A helix carrying both greasy and charged side chains lies beside a strand whose backbone offers hydrogen bonds. A binder at this site has to cover the nonpolar surface, accommodate the charges and line up with the strand, all at once. The target is acetolactate synthase from Dethiosulfovibrio, possibly a single domain of it, and the binder is a nanobody.

Target sequence: MYRRIGVLAQDEPGTMVRIASMVLRRGYDLVSFSAERGREDGLCWCRLEVAEGQERCDRMILQLRRLMETVEVVLFEGASDFERERRSA

Starting nanobody: DVQLVESGGGLVHPGGSLRLSCAASGRTSGIVYMGWFRQAPGKDREFVAAIDDNGDEIYYADSVQGRFTISRDNDKNSVYLQMNSLKPEDTAVYYCAALRLSSSGGYYIMRVYWGRGTQVTVSS

Backbone model:
Amino acid sequence: MYRRIGVLAQDEPGTMVRIASMVLRRGYDLVSFSAERGREDGLCWCRLEVAEGQERCDRMILQLRRLMETVEVVLFEGASDFERERRSA
Amino acid sequence: DVQLVESGGGLVHPGGSLRLSCAASGRTSGIVYMGWFRQAPGKDREFVAAIDDNGDEIYYADSVQGRFTISRDNDKNSVYLQMNSLKPEDTAVYYCAALRLSSSGGYYIMRVYWGRGTQVTVSS
Repeated sequence: MYRRIGVLAQDEPGTMVRIASMVLRRGYDLVSFSAERGREDGLCWCRLEVAEGQERCDRMILQLRRLMETVEVVLFEGASDFERERRSA
Repeated sequence: DVQLVESGGGLVHPGGSLRLSCAASGRTSGIVYMGWFRQAPGKDREFVAAIDDNGDEIYYADSVQGRFTISRDNDKNSVYLQMNSLKPEDTAVYYCAALRLSSSGGYYIMRVYWGRGTQVTVSS
């Protein structure tokens, strides 16, 4: 089962690569990463799909929040929270 | 659409050396990060070493620091792992991994690709 983690970070490919590579190096099973561009504030929501249980996801979220590049980190539950957030924006 | 093929595994005595190679083929443009992971029977897969597309950022797991050296040949789309001073605890299947970045239609997309693995056995 895949869990989805949202990371609000700068809309820059270098930042996104650093986030993804950090997740890989920490031993998390990162399956995919996507981010929709186009916000006016220069930020974007990155969606990380990981094949990890809840305890490891909680640990990953804490590690991601410590990065200087991240503004917000959330665990999405159920249907894609990215899609709900996009509709309200 | 990226294929990774590892080679160079085998059986070696403690203290010996091996050199692993990983060749990437297919849609290799956009690979921004390559590395090595390993998995021993009954254990989780663990990170070993990684190198970015420029060779400027190189990372090693603590357990291999000073014994293993990763390098990259961009002309051949290949990464190498020189493993020296091998120990029985280095015994594992070694997997090559690549992180590929693409962008299309207002999206950035990254995917992780894995090789099939190559066995390394360190035994008397």

All structures and binding outcomes here are predictions about the interface, untested by experiment. Residues are numbered sequentially along each chain, not by an antibody scheme.

At the start, the binder's CDR3 loop makes backbone hydrogen bonds from G106, Y108 and M110 to target R37, A35 and F33, respectively. Binder V32, Y33, F37, F47, Y59, L99 and V112 cover the target helix from V17 to R25. Each candidate makes substitutions in the parent, the best nanobody so far.

## Candidate 1

What follows from Y to L at position 33 and Y to K at position 108? Computed binding goes down sharply, and no reliable pose emerges.

In the parent, Y33 in CDR1 hydrogen-bonds to target R25, while Y108 lies against target P13, M16 and R37. Leucine cannot make that bond, and lysine brings positive charge near an arginine, so either could be responsible.

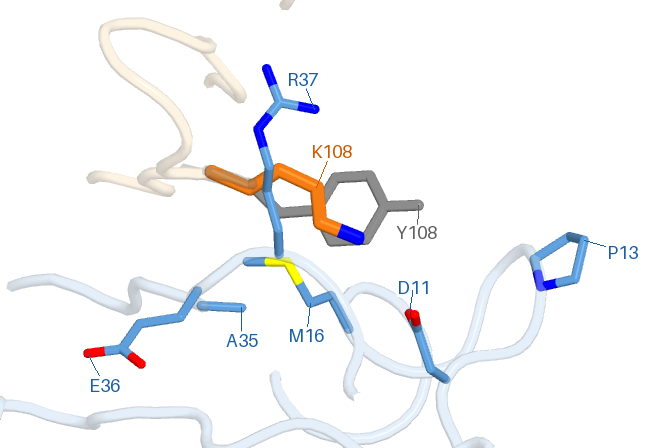
Y to K at position 108, with the old side chain gray, the new one orange and target residues, including P13, M16 and R37, blue. Each close-up shows one of several predicted models, with close polar atoms joined by dashes; some don't hold up in repeat predictions, and the text doesn't count them.

## Candidate 2

How does CDR3 take Y to K at position 107 with M to W at position 110? This is expected to be a far weaker binder, with no dependable placement.

The parent's Y107 hydrogen-bonds to target E36, and its M110 fits among target M16, V17, A20 and F33. Lysine might suit the glutamate, but rigid tryptophan may be too large to replace flexible methionine.

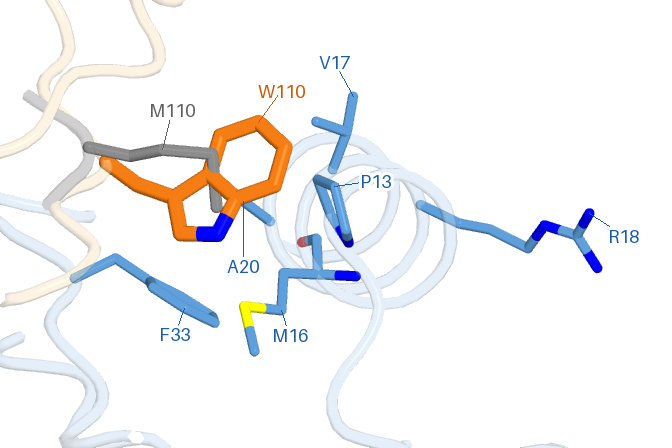
M to W at position 110, overlaid on the parent's pose near target M16, V17, A20 and F33.

## Candidate 3

What about V to L at position 32 and Y to V at position 108? Computed binding goes down.

Binder position 32 touches target V17 either way. V108 keeps the backbone bond to target A35 but gives up tyrosine's contact with P13 and hydrogen bond to R37. Binder Y33 and L99 also lose packing against the helix, so the cost may be spread out.

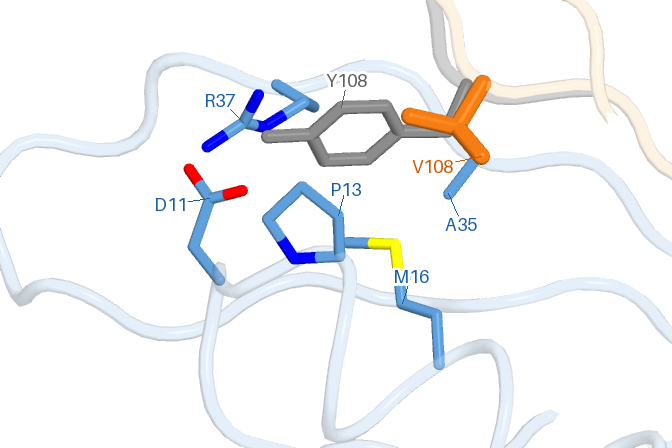
Y to V at position 108, beside target P13, M16, A35 and R37.

## Candidate 4

Where do Y to H at position 59 and L to T at position 99 lead? Computed binding goes down steeply, leaving the pose uncertain.

The parent rests Y59, in CDR2, on target R25 and L99, in CDR3, on target A20. Both replacements are smaller and more polar, and plausibly cover the helix less well.

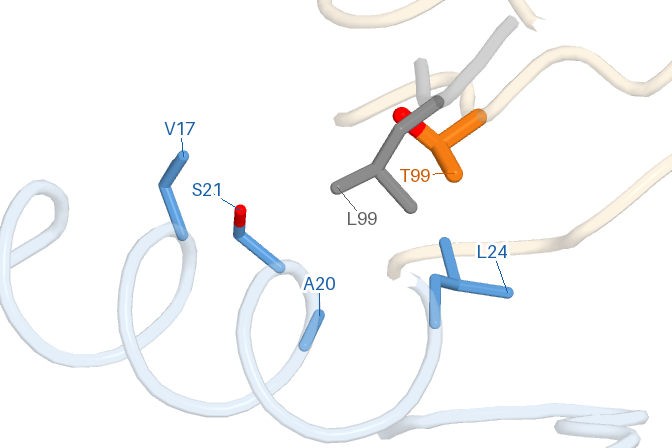
L to T at position 99, facing target V17, A20, S21 and L24.

## Candidate 5

What comes of G to Y at position 106 with Y to V at position 108? Computed binding goes up, and this candidate becomes the parent.

Y106 retains glycine's backbone bond to target R37 and adds packing against it, as aromatic rings often do with arginine. V108 sheds the same contacts as in candidate 3. Since valine appears in both, the new tyrosine is the likelier source of the gain, though it is never tested alone.

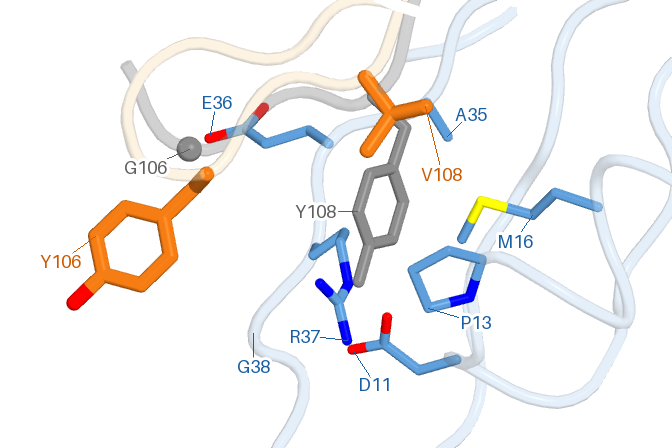
G to Y at position 106 and Y to V at position 108, along target M16, A35, R37 and G38.

## Candidate 6

How do Y to L at position 59 and M to L at position 110 fare? The candidate is expected to be a much weaker binder.

L59 still touches target R25. L110 keeps methionine's contacts with target M16, V17 and F33 but no longer reaches A20. These modest differences do not explain so large a drop.

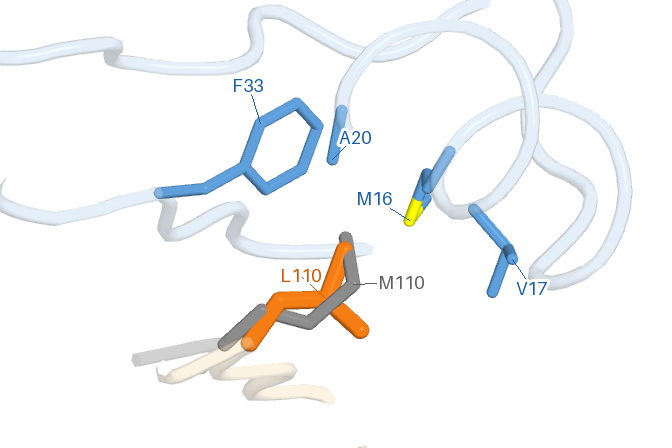
M to L at position 110, among target M16, V17, A20 and F33.

## Candidate 7

What happens with E to L at position 57, Y to E at position 59 and L to M at position 99? Computed binding goes down.

Position 57 in CDR2 has no lasting target contact before or after. E59 gains a salt bridge to target R25, and M99 reaches target S21 as well as A20, but binder Y33 loses its hydrogen bond to R25. The new charge pair may simply displace an existing interaction.

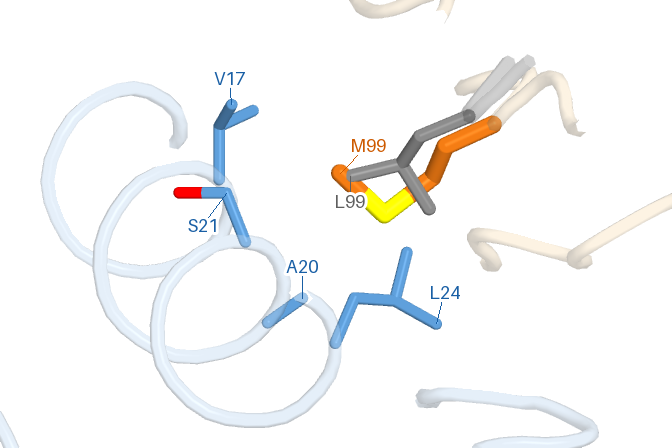
L to M at position 99, near target A20 and S21.

## Candidate 8

And E to L at position 57 with Y to F at position 59? Computed binding goes down a long way, and the complex cannot be modelled with confidence.

Phenylalanine preserves the ring that lies on target R25, and binder E57 has no steady partner to lose. The hydroxyl or the negative charge may matter, but the parent's contacts offer no clear explanation.

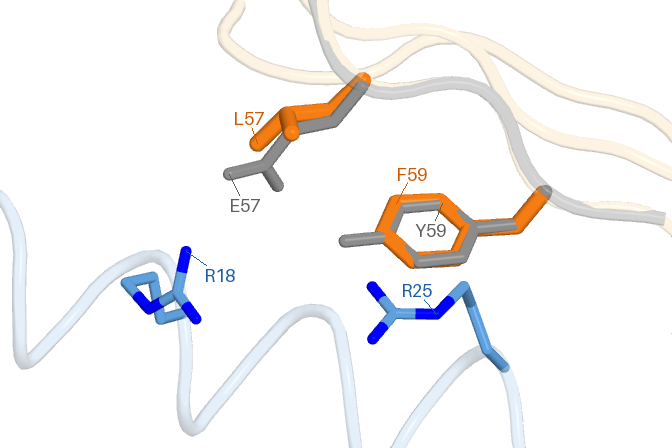
E to L at position 57 and Y to F at position 59, overlaid on the parent's pose near target R18 and R25.

## Candidate 9

What is the effect of Y to H at position 33, Y to F at position 106 and V to I at position 108? Computed binding is about level, and the parent stays.

H33 hydrogen-bonds to target S21 instead of R25 and touches V17. F106 holds target R37 as tyrosine does, suggesting that the hydroxyl is dispensable, while I108 extends to target P13. The substitutions may each be neutral or may offset one another.

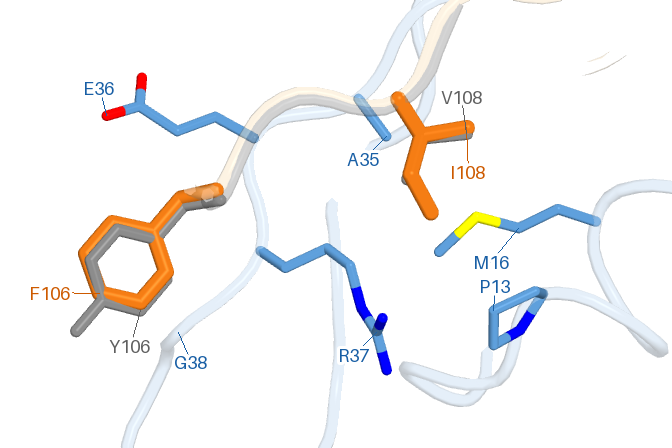
Y to F at position 106 and V to I at position 108, with target P13, M16 and R37.

## Candidate 10

How does the binder respond to V to I at position 32, E to Q at position 57 and Y to E at position 106? Its computed binding goes down heavily, with no trustworthy pose.

Glutamate could in principle pair with target R37, but it removes the ring that lies there. Isoleucine may also crowd target V17. Position 57 has no stable contact to account for the result.

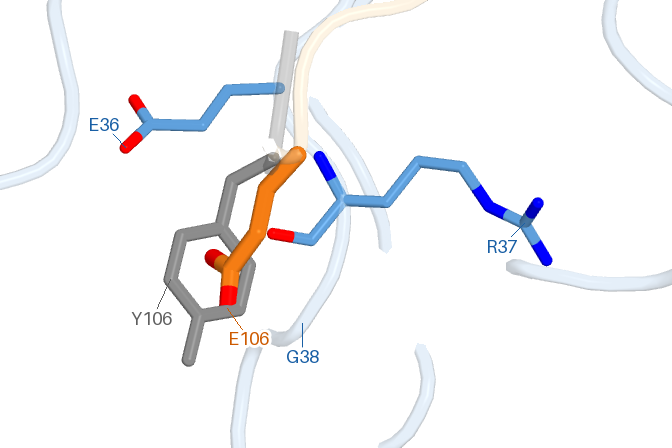
Y to E at position 106, beside target E36, R37 and G38.

## Candidate 11

What do V to P at position 108 and I to V at position 109 bring? The result is expected to be a far weaker binder, and its placement is unresolved.

The parent's I109 only grazes target F33 and S34, whereas V108 bonds to the backbone of target A35. Proline lacks an amide hydrogen and constrains the chain, so it probably disrupts the strand pairing.

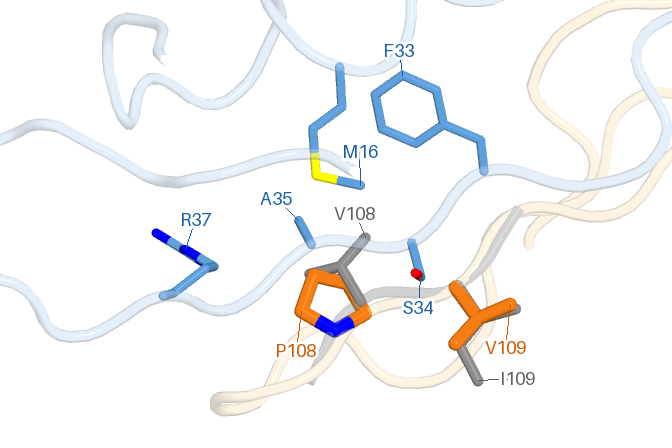
V to P at position 108 and I to V at position 109, opposite target F33, S34 and A35.

## Candidate 12

What about Y to E at position 33 together with Y to H at position 107? This is expected to be a stronger binder, and both substitutions carry forward.

E33 trades tyrosine's packing on target S21 and bond to R25 for a hydrogen bond to S21, with no salt bridge. H107 stays against target E36 and adds a hydrogen bond that the parent lacks. Either polar pairing could underlie the gain.

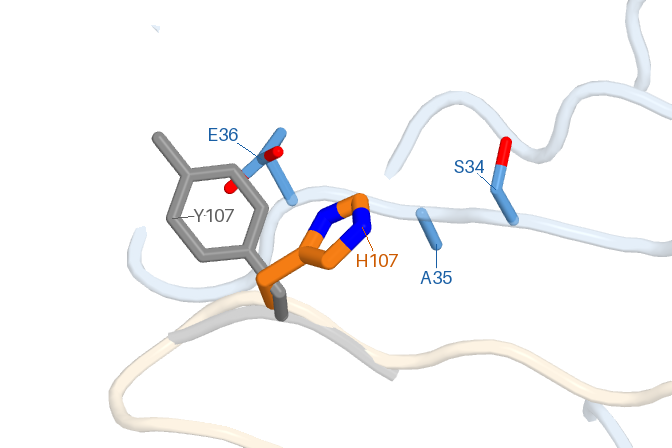
Y to H at position 107, next to target S34, A35 and E36.

## Candidate 13

Where do Y to A at position 59, L to F at position 99 and R to Y at position 111 take the design? Computed binding goes down drastically, and no convincing pose remains.

Alanine strips away the ring covering target R25, while phenylalanine adds bulk over target A20. Either seems a likelier cause than replacing binder R111, which merely brushes target V31 and S32.

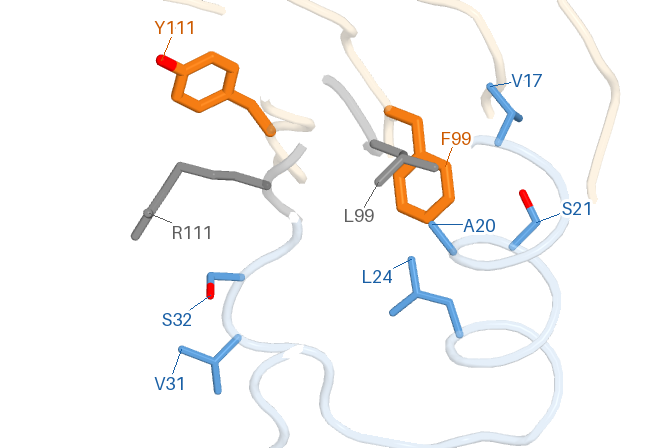
L to F at position 99 and R to Y at position 111, with target A20, L24, V31 and S32.

## Candidate 14

What results from L to M at position 101, M to V at position 110 and R to S at position 111? Computed binding goes up, making this the new parent.

Where L101 hardly reaches target V17, M101 settles on target P13 and M16. V110 keeps its packing and backbone bond with target F33 but releases M16, V17 and A20, and S111 makes no steady contact. Elsewhere, binder L99 gains target S21 and L24, binder R45 loses its salt bridge to target D29, and binder V112 leaves target L30. CDR3 seems to profit from redistributing its nonpolar bulk, though no single substitution can be credited.

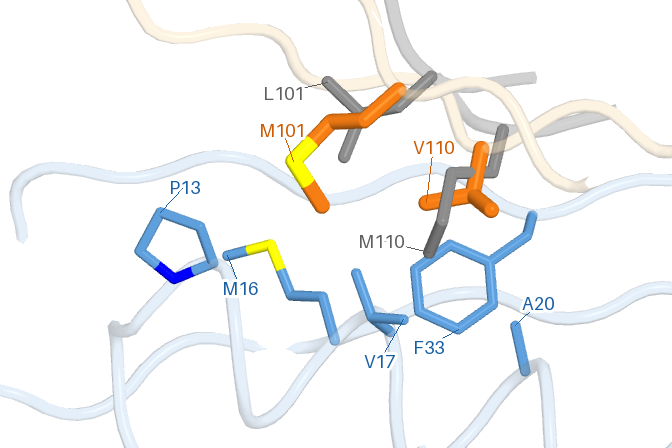
L to M at position 101 and M to V at position 110, around target P13, M16 and F33.

## Candidate 15

How do V to L at position 32 and L to F at position 99 compare with the parent? The pair is expected to make a weaker binder.

L32 adds target P13, F99 and binder V110 both pick up target V17, and binder E33 forms a salt bridge with target R25. However, binder M101 loses target M16. The extra bulk may disturb a better fit even as it adds contacts.

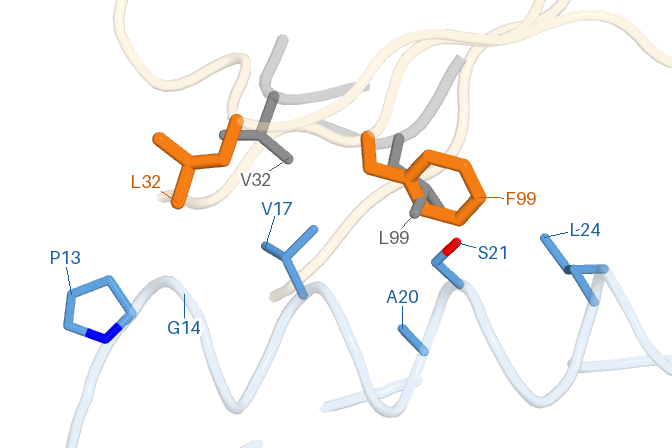
V to L at position 32 and L to F at position 99, against target P13, V17, A20 and L24.

## Candidate 16

What follows Y to N at position 59 and L to H at position 99? Computed binding goes down markedly, without a settled pose.

The parent's L99 now spans target A20, S21 and L24, a largely nonpolar patch that histidine probably suits poorly. Asparagine also offers target R25 much less surface than tyrosine does.

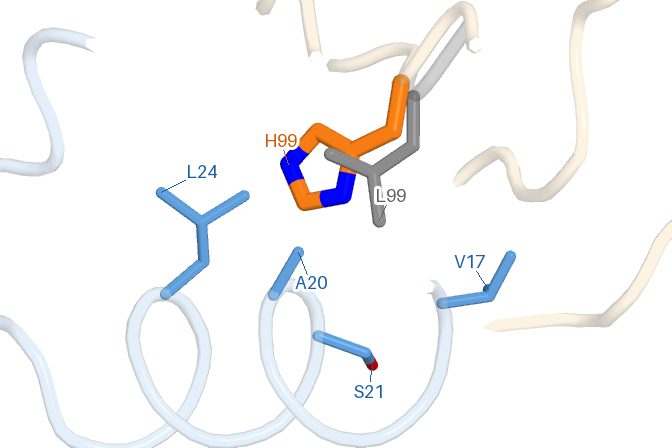
L to H at position 99, overlaid on the parent's pose by target A20, S21 and L24.

## Candidate 17

What happens on changing H to K at position 107 and V to S at position 110? A much weaker binder is expected, with no reliable arrangement on the target.

Lysine complements the charge of target E36 but may not reproduce histidine's packing and hydrogen bond. Serine puts a small polar group where valine meets target F33, probably sacrificing hydrophobic contact.

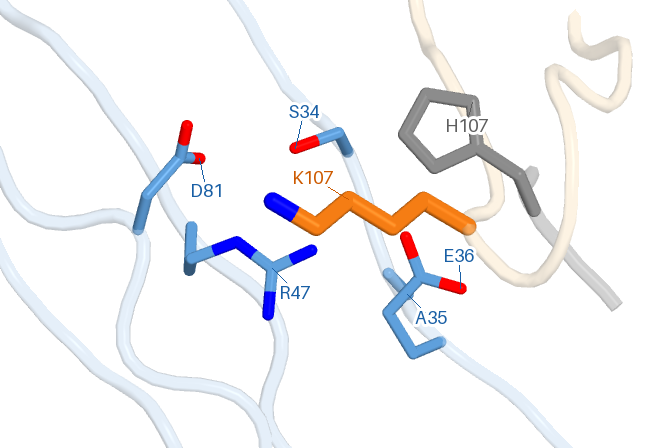
H to K at position 107, overlaid on the parent's pose near target E36, R47 and D81.

## Candidate 18

How about Y to L at position 59 with L to I at position 99? Computed binding goes down by a wide margin.

L59 remains on target R25, and I99 keeps target S21 and L24 but misses A20. Candidate 6 also combines L59 with a lost contact to A20, so either feature could matter more than it appears to.

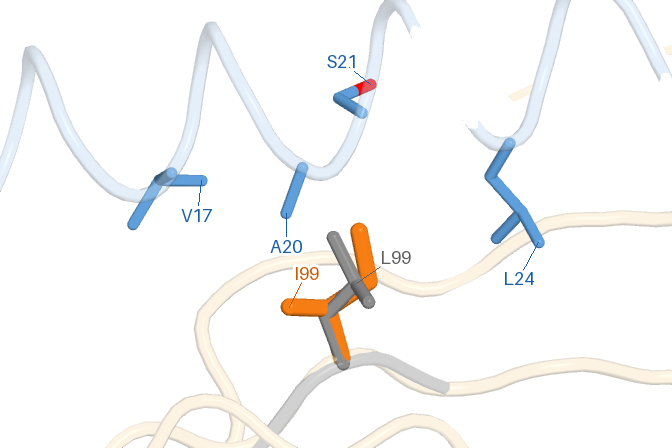
L to I at position 99, over target A20, S21 and L24.

## Candidate 19

What comes of E to N at position 33, Y to E at position 59 and V to W at position 110? Computed binding goes down severely, and the pose is undetermined.

The substitutions alter the binder's partners for target S21, R25 and F33, respectively. Tryptophan may overfill its space, as suspected in candidate 2, although losing Y59 could contribute too.

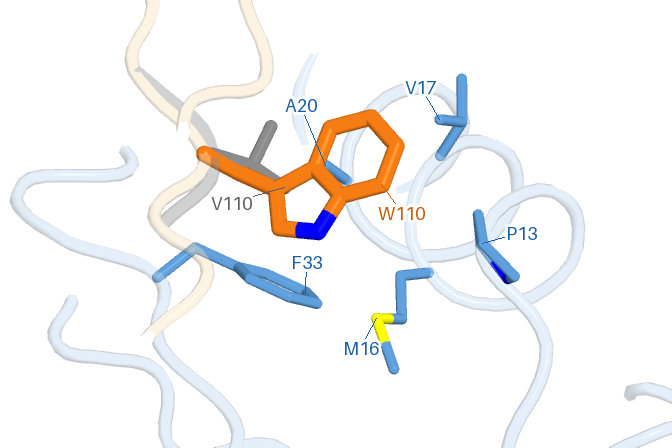
V to W at position 110, overlaid on the parent's pose among target M16, V17, A20 and F33.

## What the predictions favor

Candidate 14 is the best design and is expected to be a far stronger binder than the start. It carries Y106 and V108 from candidate 5, E33 and H107 from candidate 12, and its own M101, V110 and S111.

Final nanobody: DVQLVESGGGLVHPGGSLRLSCAASGRTSGIVEMGWFRQAPGKDREFVAAIDDNGDEIYYADSVQGRFTISRDNDKNSVYLQMNSLKPEDTAVYYCAALRMSSSGYHVIVSVYWGRGTQVTVSS

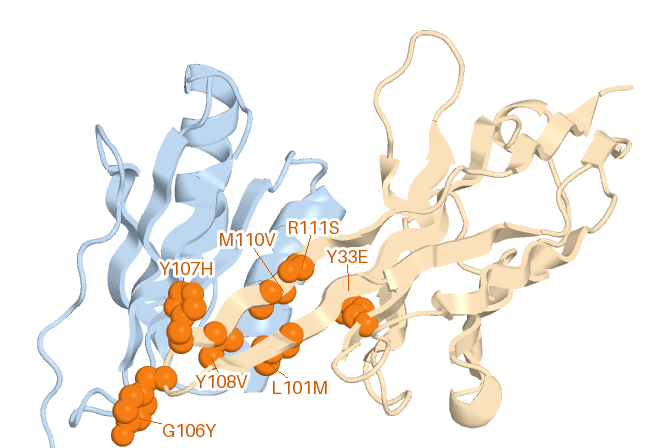
The whole final complex, with the target pale blue, the binder pale orange and side chains that differ from the start as orange spheres.

The predictions favor a CDR3 whose backbone pairs with target R37, A35 and F33 through positions 106, 108 and 110. Along it, they favor an aromatic ring at 106, histidine at 107 facing target E36, valine or isoleucine at 108, and valine at 110 accompanied by methionine at 101 to cover target P13 and M16.

On the helix, they favor binder V32 against target V17, a hydrogen-bonding side chain at 33 for target S21, and binder L99 across target A20, S21 and L24. The binder's F37, F47 and Y59 give target R25 aromatic cover, and its V112 rests on target L24.

Candidates to avoid, by these predictions, are those that replace Y59 or L99, enlarge V32, or put glutamate at 106, lysine at 107 or 108, proline at 108, or tryptophan, leucine or serine at 110. Because the substitutions always come in groups, each of these preferences remains an inference.